Researcher: The surface this binder covers is mostly helical, with a few loop residues, and mixes aromatic and aliphatic side chains with charged ones. It belongs to a MarR-type helix-turn-helix protein from Rhodobacterales.

The target sequence is: MSDRQLKLDDQLCFALYAATNAITRAYKPRLELIGLTYPQYLVMMTLWQHGALNIRQIGKRLKLPANGITPMLDRLEEAGFITRMRDRRDRRIVNIELTPRGAELEQQAANIQLAVVCETQMQEGALNSLRSELQALTEKLETEGETTD

The starting design, a 66-residue minibinder, is: SKTAIEEYREEGPGYYQMMMETHSNFIALMLADGKTFKEIEKVTGFSEKEIKQFIEFYEEEQKKAQ

In silico complex, binder last:
């Protein structure tokens, strides 16, 4: 048996990297028309779906650390899409809420998402299956990466 | 027009560092695999100028690891 050769084009991680770049590249020019970057769009999506959240809740849902979230919130507040309010019971907690302008942006974002989906030229069933497999992969790796003491 | 790297800086230092590390590592792997700049541009969507900046970042990060 010969030594196994690792080829970049055979690696799942490289395929995921390339696919992620292609998808975000498709969103970028469309999101610019409504004043969002791709990561800002993901933050807004959590708020459209769940309403008011604090910074920890946003980070958990997006699987991003808080230090990657806070500057995005600064930009979104500056653009008038969100407001920040300290929690009445614990002033260390900052609650993030949509403004009326931020809430109204959801319809335009939904149209953009549809346009990007169409650009993939993939059937809805194939896209749903791919998403489910990636979600299962992520959960499996997160469970194995977490150690119980 | 702004480069992707300028946009990463505008998102904040945490996001900037994460994106630069991710892209520079994969670009270095693609170069080691023998991919041309044109092939890397196709995969990433970055210009040759941006790819060179990622390579500079990768090389600087390798020096820090020594």
């Amino acid at each position: 048996m010969s030594d196994r050769q690792l080829k970049l084009d055979d690696q799942l991680c490289f395929a995921l990297y390339a696919a992620t770049n292609a998808i975000t590249r498709a969103y970028k020019p469309r999101l610019e028309l409504i004043g969002l970057t791709y990561p800002q769009y993901l933050v807004m999506m959590t708020l459209w779906q769940h309403g008011a959240l604090n910074i920890r809740q946003i980070g958990k849902r997006l699987k991003l650390p808080a230090n990657g979230i806070t500057p995005m919130l600064d930009r979104l507040e500056e653009a008038g899409f969100i407001t920040r309010m300290r929690d009445r019971r614990d002033r260390r907690i900052v609650n993030i809420e949509l403004t009326p302008r931020g809430a109204e942006l959801e319809q335009q974002a939904a149209n953009i998402q549809l346009a990007v989906v169409c650009e993939t030229q993939m059937q809805e069933g194939a896209l749903n299956s791919l998403r489910s497999e990636l979600q299962a992969l992520t959960e499996k790796l997160e469970t194995e990466g977490e150690t119980t003491d | 027009s702004k480069t992707a790297i300028e946009e990463y800086r505008e998102e904040g230092p945490g996001y900037y560092q994460m994106m630069m590390e991710t892209h520079s590592n994969f670009i270095a792997l693609m170069l080691a695999d023998g991919k041309t700049f044109k092939e890397i541009e196709k995969v990433t969507g970055f210009s040759e100028k941006e790819i060179k900046q990622f390579i500079e970042f990768y090389e600087e990060e390798q020096k820090k690891a020594q």

Modeller: All structures and changes in binding here are computed, and none is confirmed by measurement. The binder's second helix lies along the target's Leu8, Phe14 and Tyr17, with its first and third helices adding contacts.

Researcher: True or false: changing the binder's Asp33 to Met and Val43 to Met strengthens binding.

Modeller: False; predicted binding gets much weaker. Asp33, in the second helix, rests on the target's Leu8 near Asp9, while Val43, in the third, sits against the target's Phe14 and Ala18. The variant has no reliable bound structure. A long methionine may crowd the valine's site, but either substitution could be responsible.

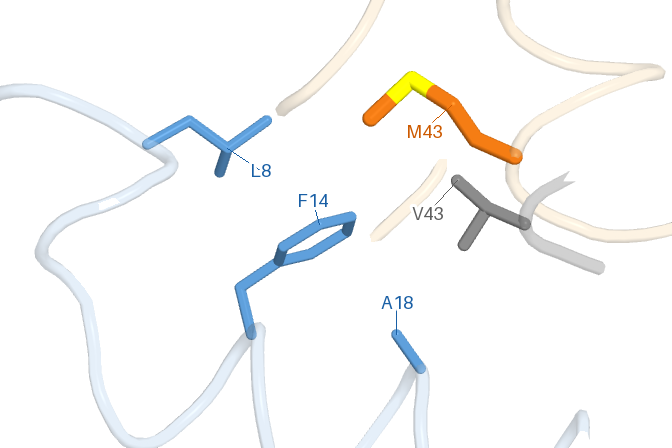
Val43 to Met near the target's Leu8, Phe14 and Ala18, with the old side chain gray, the new one orange and target residues blue. Here and below, any dashes link polar atoms that lie close in one sampled model; the description keeps to bonds found in a majority of the models.

Researcher: How would you rate Thr22 to Asn with Val43 to Ile?

Modeller: Neutral, going by the prediction. In the second helix, Asn22 lies against the target's Tyr17 as threonine does. Ile43 keeps the target's Phe14 but loses Ala18. A slightly larger branched side chain seems tolerable there, and the starting design stays.

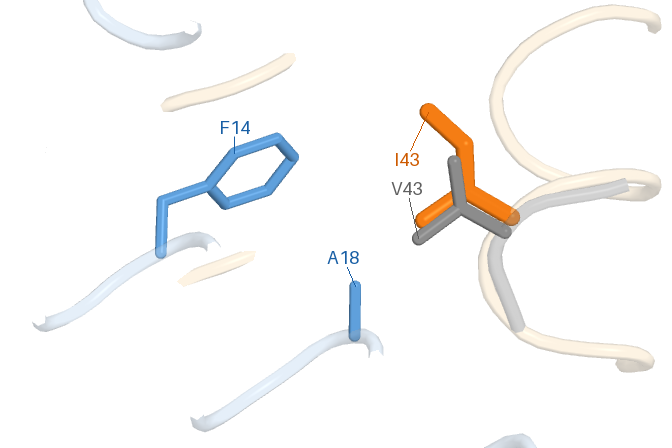
Val43 to Ile beside the target's Phe14 and Ala18.

Researcher: So if I introduce Asp33 to Leu and Gly45 to Asn, does binding go down?

Modeller: Yes, it is predicted to drop sharply. Leucine might seem a natural partner for the target's Leu8, and it removes a negative charge near Asp9, yet no dependable binding mode emerges. Gly45, which only grazes the target's Arg25, changes too, and its loop could be sensitive to the added side chain.

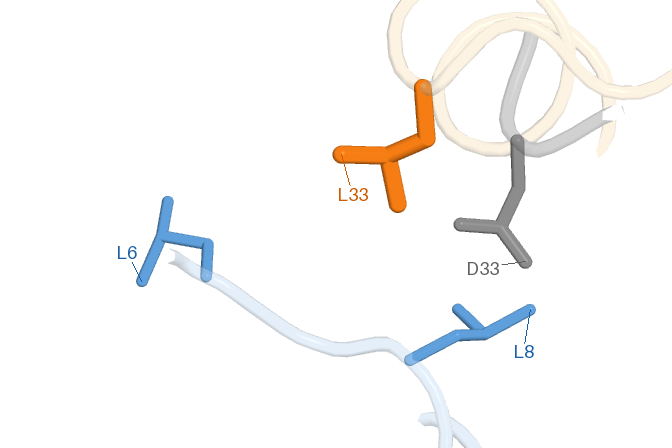
Asp33 to Leu near the target's Leu6 and Leu8.

Researcher: Do Phe26 to Val and Gly45 to Glu leave affinity intact?

Modeller: No, predicted affinity falls a long way. Phe26, in the second helix, spans the target's Cys13, Phe14 and Tyr17. Valine probably cannot fill that space, and the variant's placement becomes uncertain, though the loop substitution may contribute.

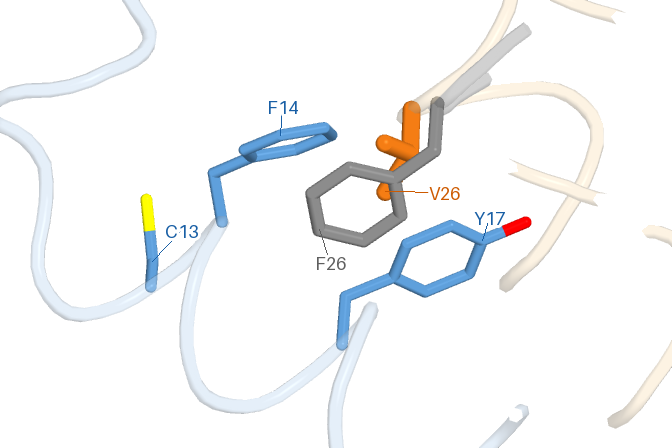
Phe26 to Val by the target's Cys13, Phe14 and Tyr17.

Researcher: What do Glu7 to Arg and Gly14 to Ala do to the strength of the complex?

Modeller: They weaken it in the prediction. Glu7, in the first helix, forms a salt bridge with the target's Lys28, albeit close to the target's Glu32. Arg7 still touches Lys28, but now positive faces positive. Ala14, early in the second helix, meets the target's Asn67, which glycine hardly reaches. The charge reversal looks the likelier cause.

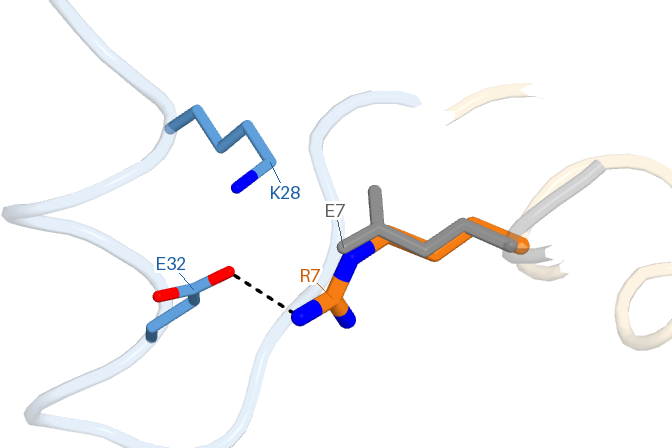
Glu7 to Arg near the target's Lys28 and Glu32.

Researcher: True or false: Glu11 to Leu with Asp33 to Glu strengthens binding.

Modeller: False; computed binding is far weaker. Glu11, in the first helix, hydrogen-bonds to the target's Thr37 and Gln40 and rests against Pro39. Leucine's side chain cannot make those bonds, which may explain why no convincing complex forms. Glu33 keeps aspartate's charge with more reach, and its share is unknown.

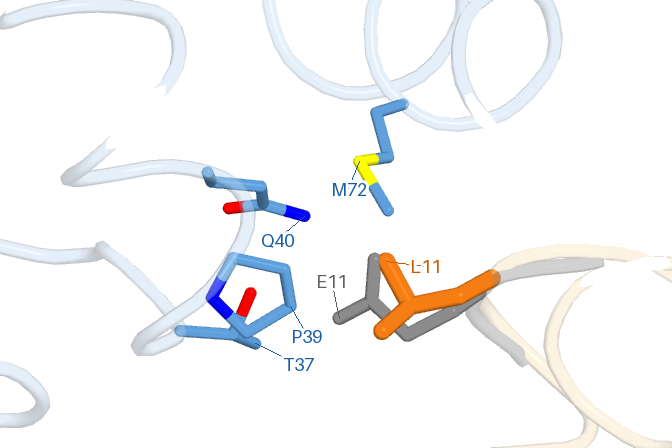
Glu11 to Leu, laid onto the earlier design's pose, with the target's Thr37, Pro39, Gln40 and Met72.

Researcher: Rate Met18 to Phe together with Thr44 to Ile.

Modeller: Very harmful, the prediction suggests. Met18, in the second helix, contacts the target's Leu64. Thr44, in the third, touches the target's Tyr17 and has a backbone hydrogen bond to Arg25. Both replacements are bulkier and might not fit, but the variant's position is too uncertain to tell.

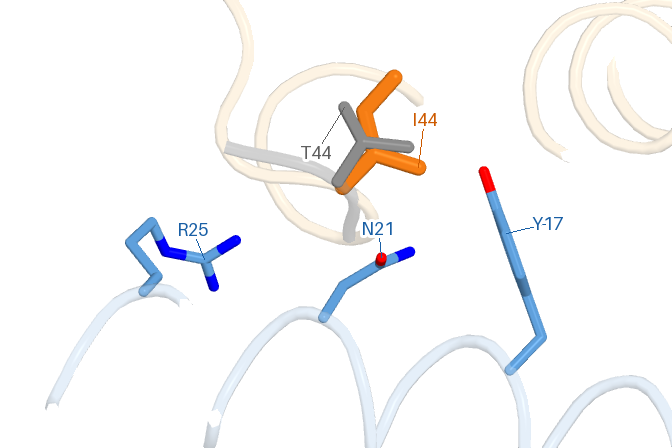
Thr44 to Ile among the target's Tyr17, Asn21 and Arg25.

Researcher: If I introduce Glu7 to Arg and His23 to Phe, does binding go down?

Modeller: Yes, it drops steeply in the model. His23, in the second helix, both leans on and hydrogen-bonds to the target's Tyr17. Phenylalanine keeps a ring but cannot make that bond. Arg7 is compatible with a defined complex when paired with Ala14, so the lack of one here hints that losing histidine adds damage.

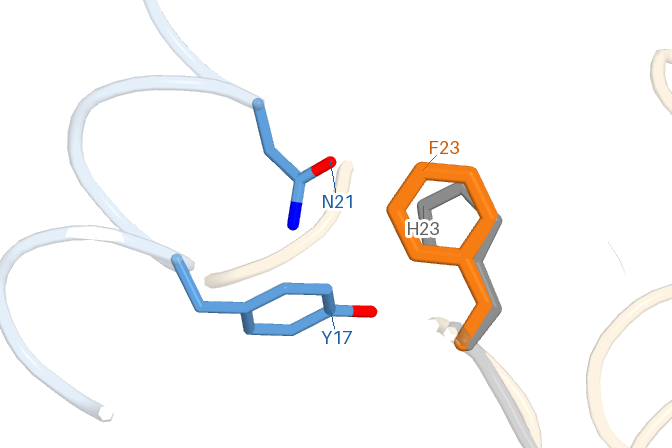
His23 to Phe, laid onto the earlier design's pose, near the target's Tyr17 and Asn21.

Researcher: Do Thr22 to Arg and Phe26 to Tyr leave affinity intact?

Modeller: Predicted affinity actually increases. Arg22 keeps threonine's contact with the target's Tyr17, and Tyr26 stays on Phe14 and Tyr17, though it loses Cys13 here. Both offer longer reach and polar tips, but the contacts show no clear reason for the gain. Both carry forward in the best design so far.

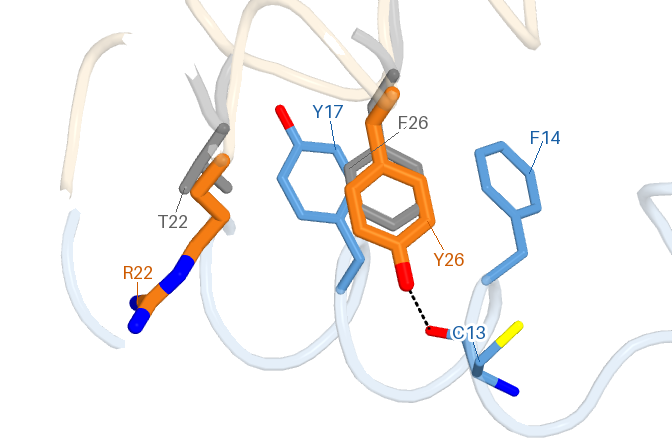
Phe26 to Tyr and Thr22 to Arg against the target's Cys13, Phe14 and Tyr17.

Researcher: What do Glu7 to Asp and Phe46 to Tyr do to the complex?

Modeller: Nothing notable to its predicted strength. Asp7 retains the salt bridge to the target's Lys28 and avoids the close approach to Glu32, so a shorter acid seems to serve. Loop residue 46 loses its faint contact with the target's Tyr17, and the binder's Val43 gains a backbone hydrogen bond to the target's Asn21. Neither substitution is kept.

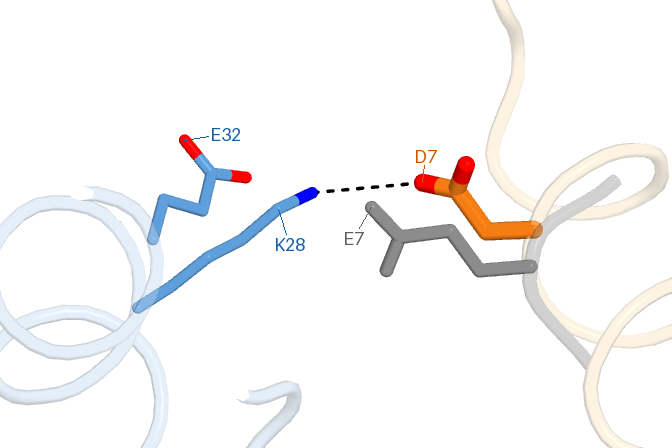
Glu7 to Asp near the target's Lys28 and Glu32.

Researcher: True or false: Glu10 to Ile with Gly14 to Lys strengthens binding.

Modeller: False; modelled binding gets weaker. In the best design so far, Glu10 of the first helix only brushes the target's Arg75, whereas Ile10 makes a backbone hydrogen bond to it. Lys14 settles on the target's Gly68, where glycine skims Asn67 and Gly68. These closer contacts don't explain the loss, though removing an acid near an arginine might matter.

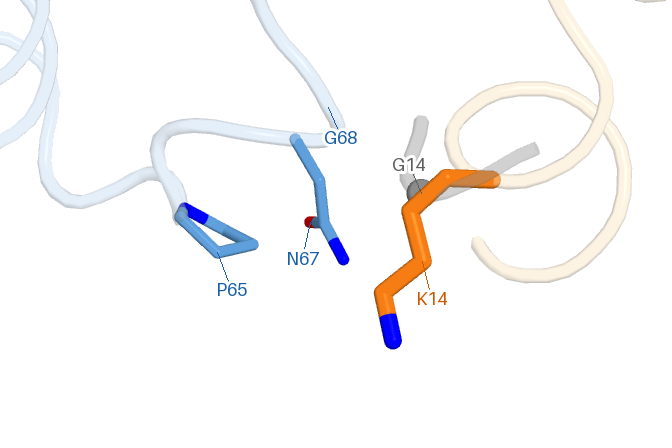
Gly14 to Lys by the target's Pro65, Asn67 and Gly68.

Researcher: How do you rate Ala28 to Pro with Gln53 to Glu?

Modeller: Beneficial, according to the prediction. Neither position, in the second and fourth helices respectively, steadily touches the target before or after. Elsewhere, the binder's Arg22 and the backbone of its Val43 gain hydrogen bonds to the target's Asn21, while Asp33 leaves the target's Leu8. Proline often bends a helix, so the binder may sit differently. This becomes the best design so far.

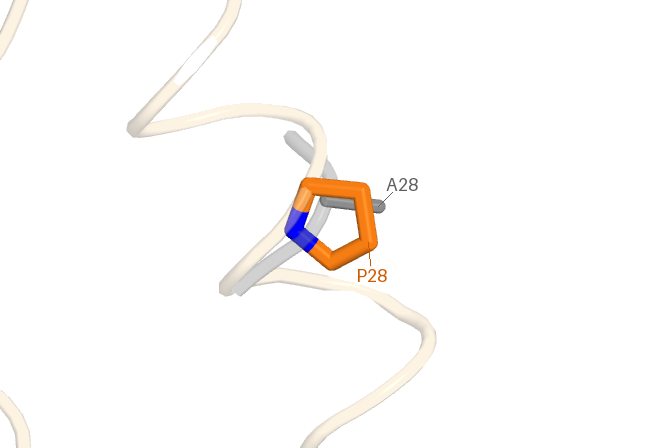
Ala28 to Pro, with no target residue close enough to be drawn.

Researcher: So if I introduce Tyr15 to Pro and Tyr26 to Phe, does binding go down?

Modeller: Yes, a large drop is predicted. Tyr15, early in the second helix, covers the target's Pro39 and Met72; proline touches Gly68 instead. Phe26 contacts the target's Cys13, Phe14 and Tyr17, as Tyr26 does by this stage, but lacks its hydrogen bond to the Cys13 backbone. The binder's Glu11 also loses the target's Pro39 and Gln40, which new contacts at the target's Leu8 and Arg25 don't offset. Since the starting design accommodates Phe26, I suspect mainly the proline.

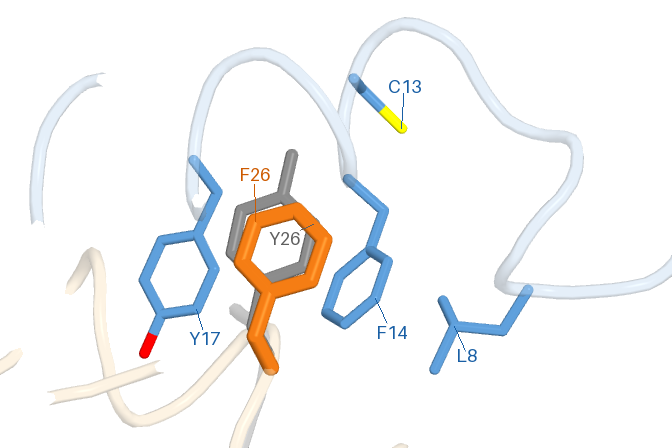
Tyr26 to Phe among the target's Leu8, Cys13, Phe14 and Tyr17.

Researcher: Do Arg9 to Lys and Pro13 to Asp leave affinity intact?

Modeller: Yes, computed affinity is intact. These positions, in the first helix and at the start of the second, have no lasting target contact in either form, which probably explains the tolerance. The best design so far stands.

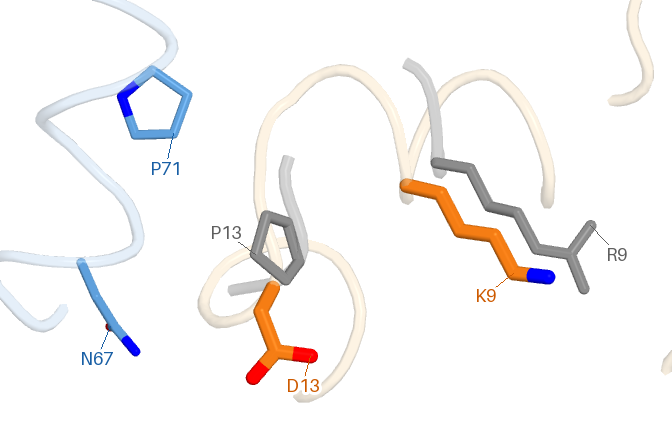
Pro13 to Asp and Arg9 to Lys, with the target's Asn67 and Pro71.

Researcher: What do Tyr15 to Thr and Ile27 to Val do to the strength of the complex?

Modeller: They are expected to weaken it greatly, and no trustworthy arrangement remains. Threonine is probably too short to replace the ring on the target's Pro39 and Met72. Ile27, in the second helix, only grazes the target's Tyr17, though it could support the binder's fold. Both variants lacking Tyr15 fare badly, each with another substitution alongside.

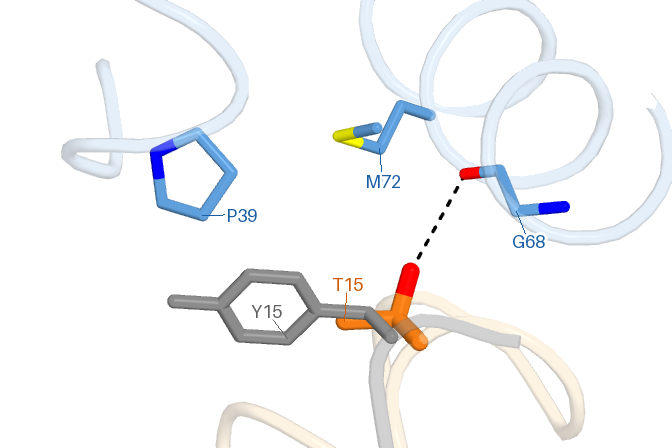
Tyr15 to Thr near the target's Pro39, Gly68 and Met72.

Researcher: True or false: Gly14 to Glu with Gly45 to Asp strengthens binding.

Modeller: False; predicted binding is essentially unchanged. Glu14 rests on the target's Asn67 and Gly68, and Asp45 on its Arg25, all of which the glycines hardly touch. The binder's Arg22 gains a hydrogen bond to the target's Tyr17 backbone, while Thr44 loses its bond to Arg25. Neither is kept, but glycine appears dispensable at both positions, shifting suspicion for the earlier Gly45 variants toward Leu33 and Val26.

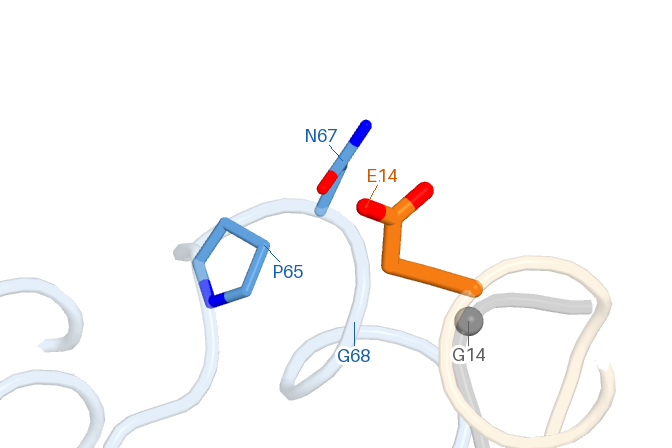
Gly14 to Glu beside the target's Pro65, Asn67 and Gly68.

Researcher: Rate Glu7 to Lys with Ile27 to Gly.

Modeller: Severely harmful, as modelled. Lysine replaces the salt-bridge partner of the target's Lys28 with a like charge. Glycine removes the side chain near the target's Tyr17 and tends to destabilize a helix. Either could explain why the binder finds no clear placement.

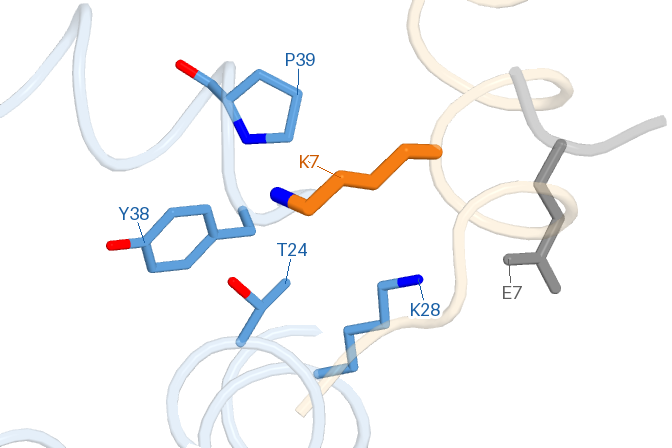
Glu7 to Lys, laid onto the earlier design's pose, with the target's Thr24, Lys28, Tyr38 and Pro39.

Researcher: If I introduce Asp33 to Gln and Glu50 to Asp, does binding go down?

Modeller: No, it is predicted to go up. Gln33 removes the negative charge near the target's Asp9 and regains contact with Leu8. Position 50, in the fourth helix, stays clear of the target. The binder's Leu29 also meets Leu8 and its Lys42 gains a backbone hydrogen bond to the target's Arg25, while its Lys35 leaves the target's Phe14. Relief of repulsion is plausible, though Asp50 may contribute. Both enter the best design so far.

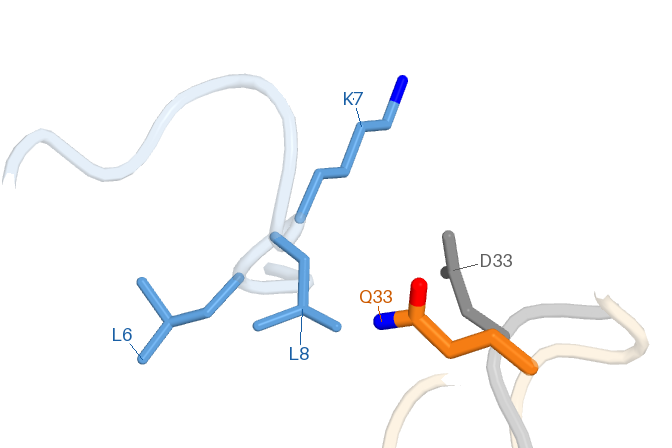
Asp33 to Gln near the target's Leu6, Lys7 and Leu8.

Researcher: Do His23 to Leu and Gln33 to Met leave affinity intact?

Modeller: No, predicted affinity drops heavily, with no credible complex. Leucine cannot reproduce histidine's hydrogen bond to the target's Tyr17, and methionine removes the polar amide beside the target's Leu8. Both echo earlier losses with nonpolar residues at these positions, so the blame cannot be divided.

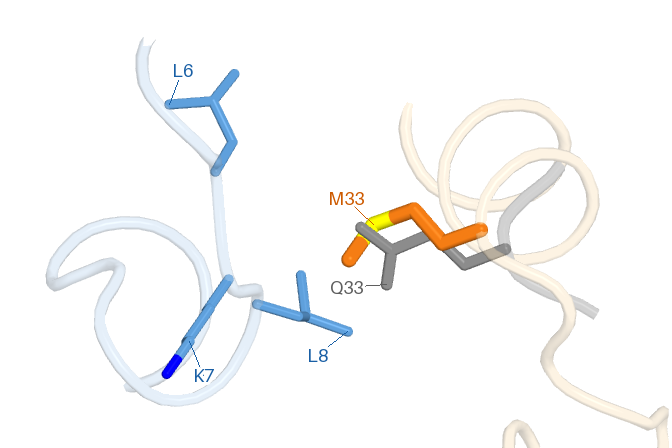
Gln33 to Met near the target's Leu6, Lys7 and Leu8.

Researcher: Which design comes out best overall?

Modeller: The one combining Thr22 to Arg, Phe26 to Tyr, Ala28 to Pro, Asp33 to Gln, Glu50 to Asp and Gln53 to Glu. It is predicted to bind far better than the starting design, with a confidently modelled interface.

Its sequence is: SKTAIEEYREEGPGYYQMMMERHSNYIPLMLAQGKTFKEIEKVTGFSEKDIKEFIEFYEEEQKKAQ

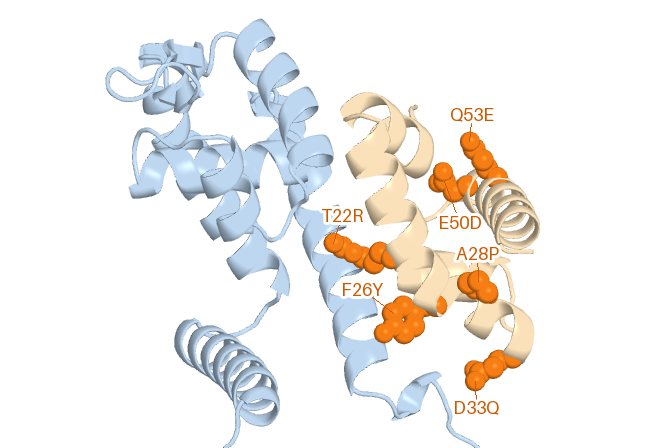
The whole final complex, with the target pale blue, the binder pale orange and side chains that differ from the start as orange spheres.

Researcher: What does this target want from a binder?

Modeller: The predictions favor an aromatic residue at binder position 26, tyrosine in the best design, against the target's Leu8, Cys13, Phe14 and Tyr17. Around it, the binder's His23 hydrogen-bonds to Tyr17, Arg22 lies against that ring, Met30 covers Phe14 and a branched Val43 or Ile43 also meets Phe14. Further along, they favor keeping Tyr15 on the target's Pro39 and Met72, and Met18 on its Leu64.

On the polar side, they favor an acid at 7 for the target's Lys28, Glu11 for its Thr37 and Gln40, and neutral Gln33 beside its Leu8. The binder's Lys35 pairs with the target's Asp9, and backbone hydrogen bonds from positions 42 to 44 hold Asn21 and Arg25.

Since every variant carries paired substitutions, the cautions are inferences. The predictions argue against a positive charge at 7, small residues at 15, 26 or 27, added bulk at 18 and 44 together, and nonpolar replacements at 11, 23 or 33, even beside a hydrophobic patch.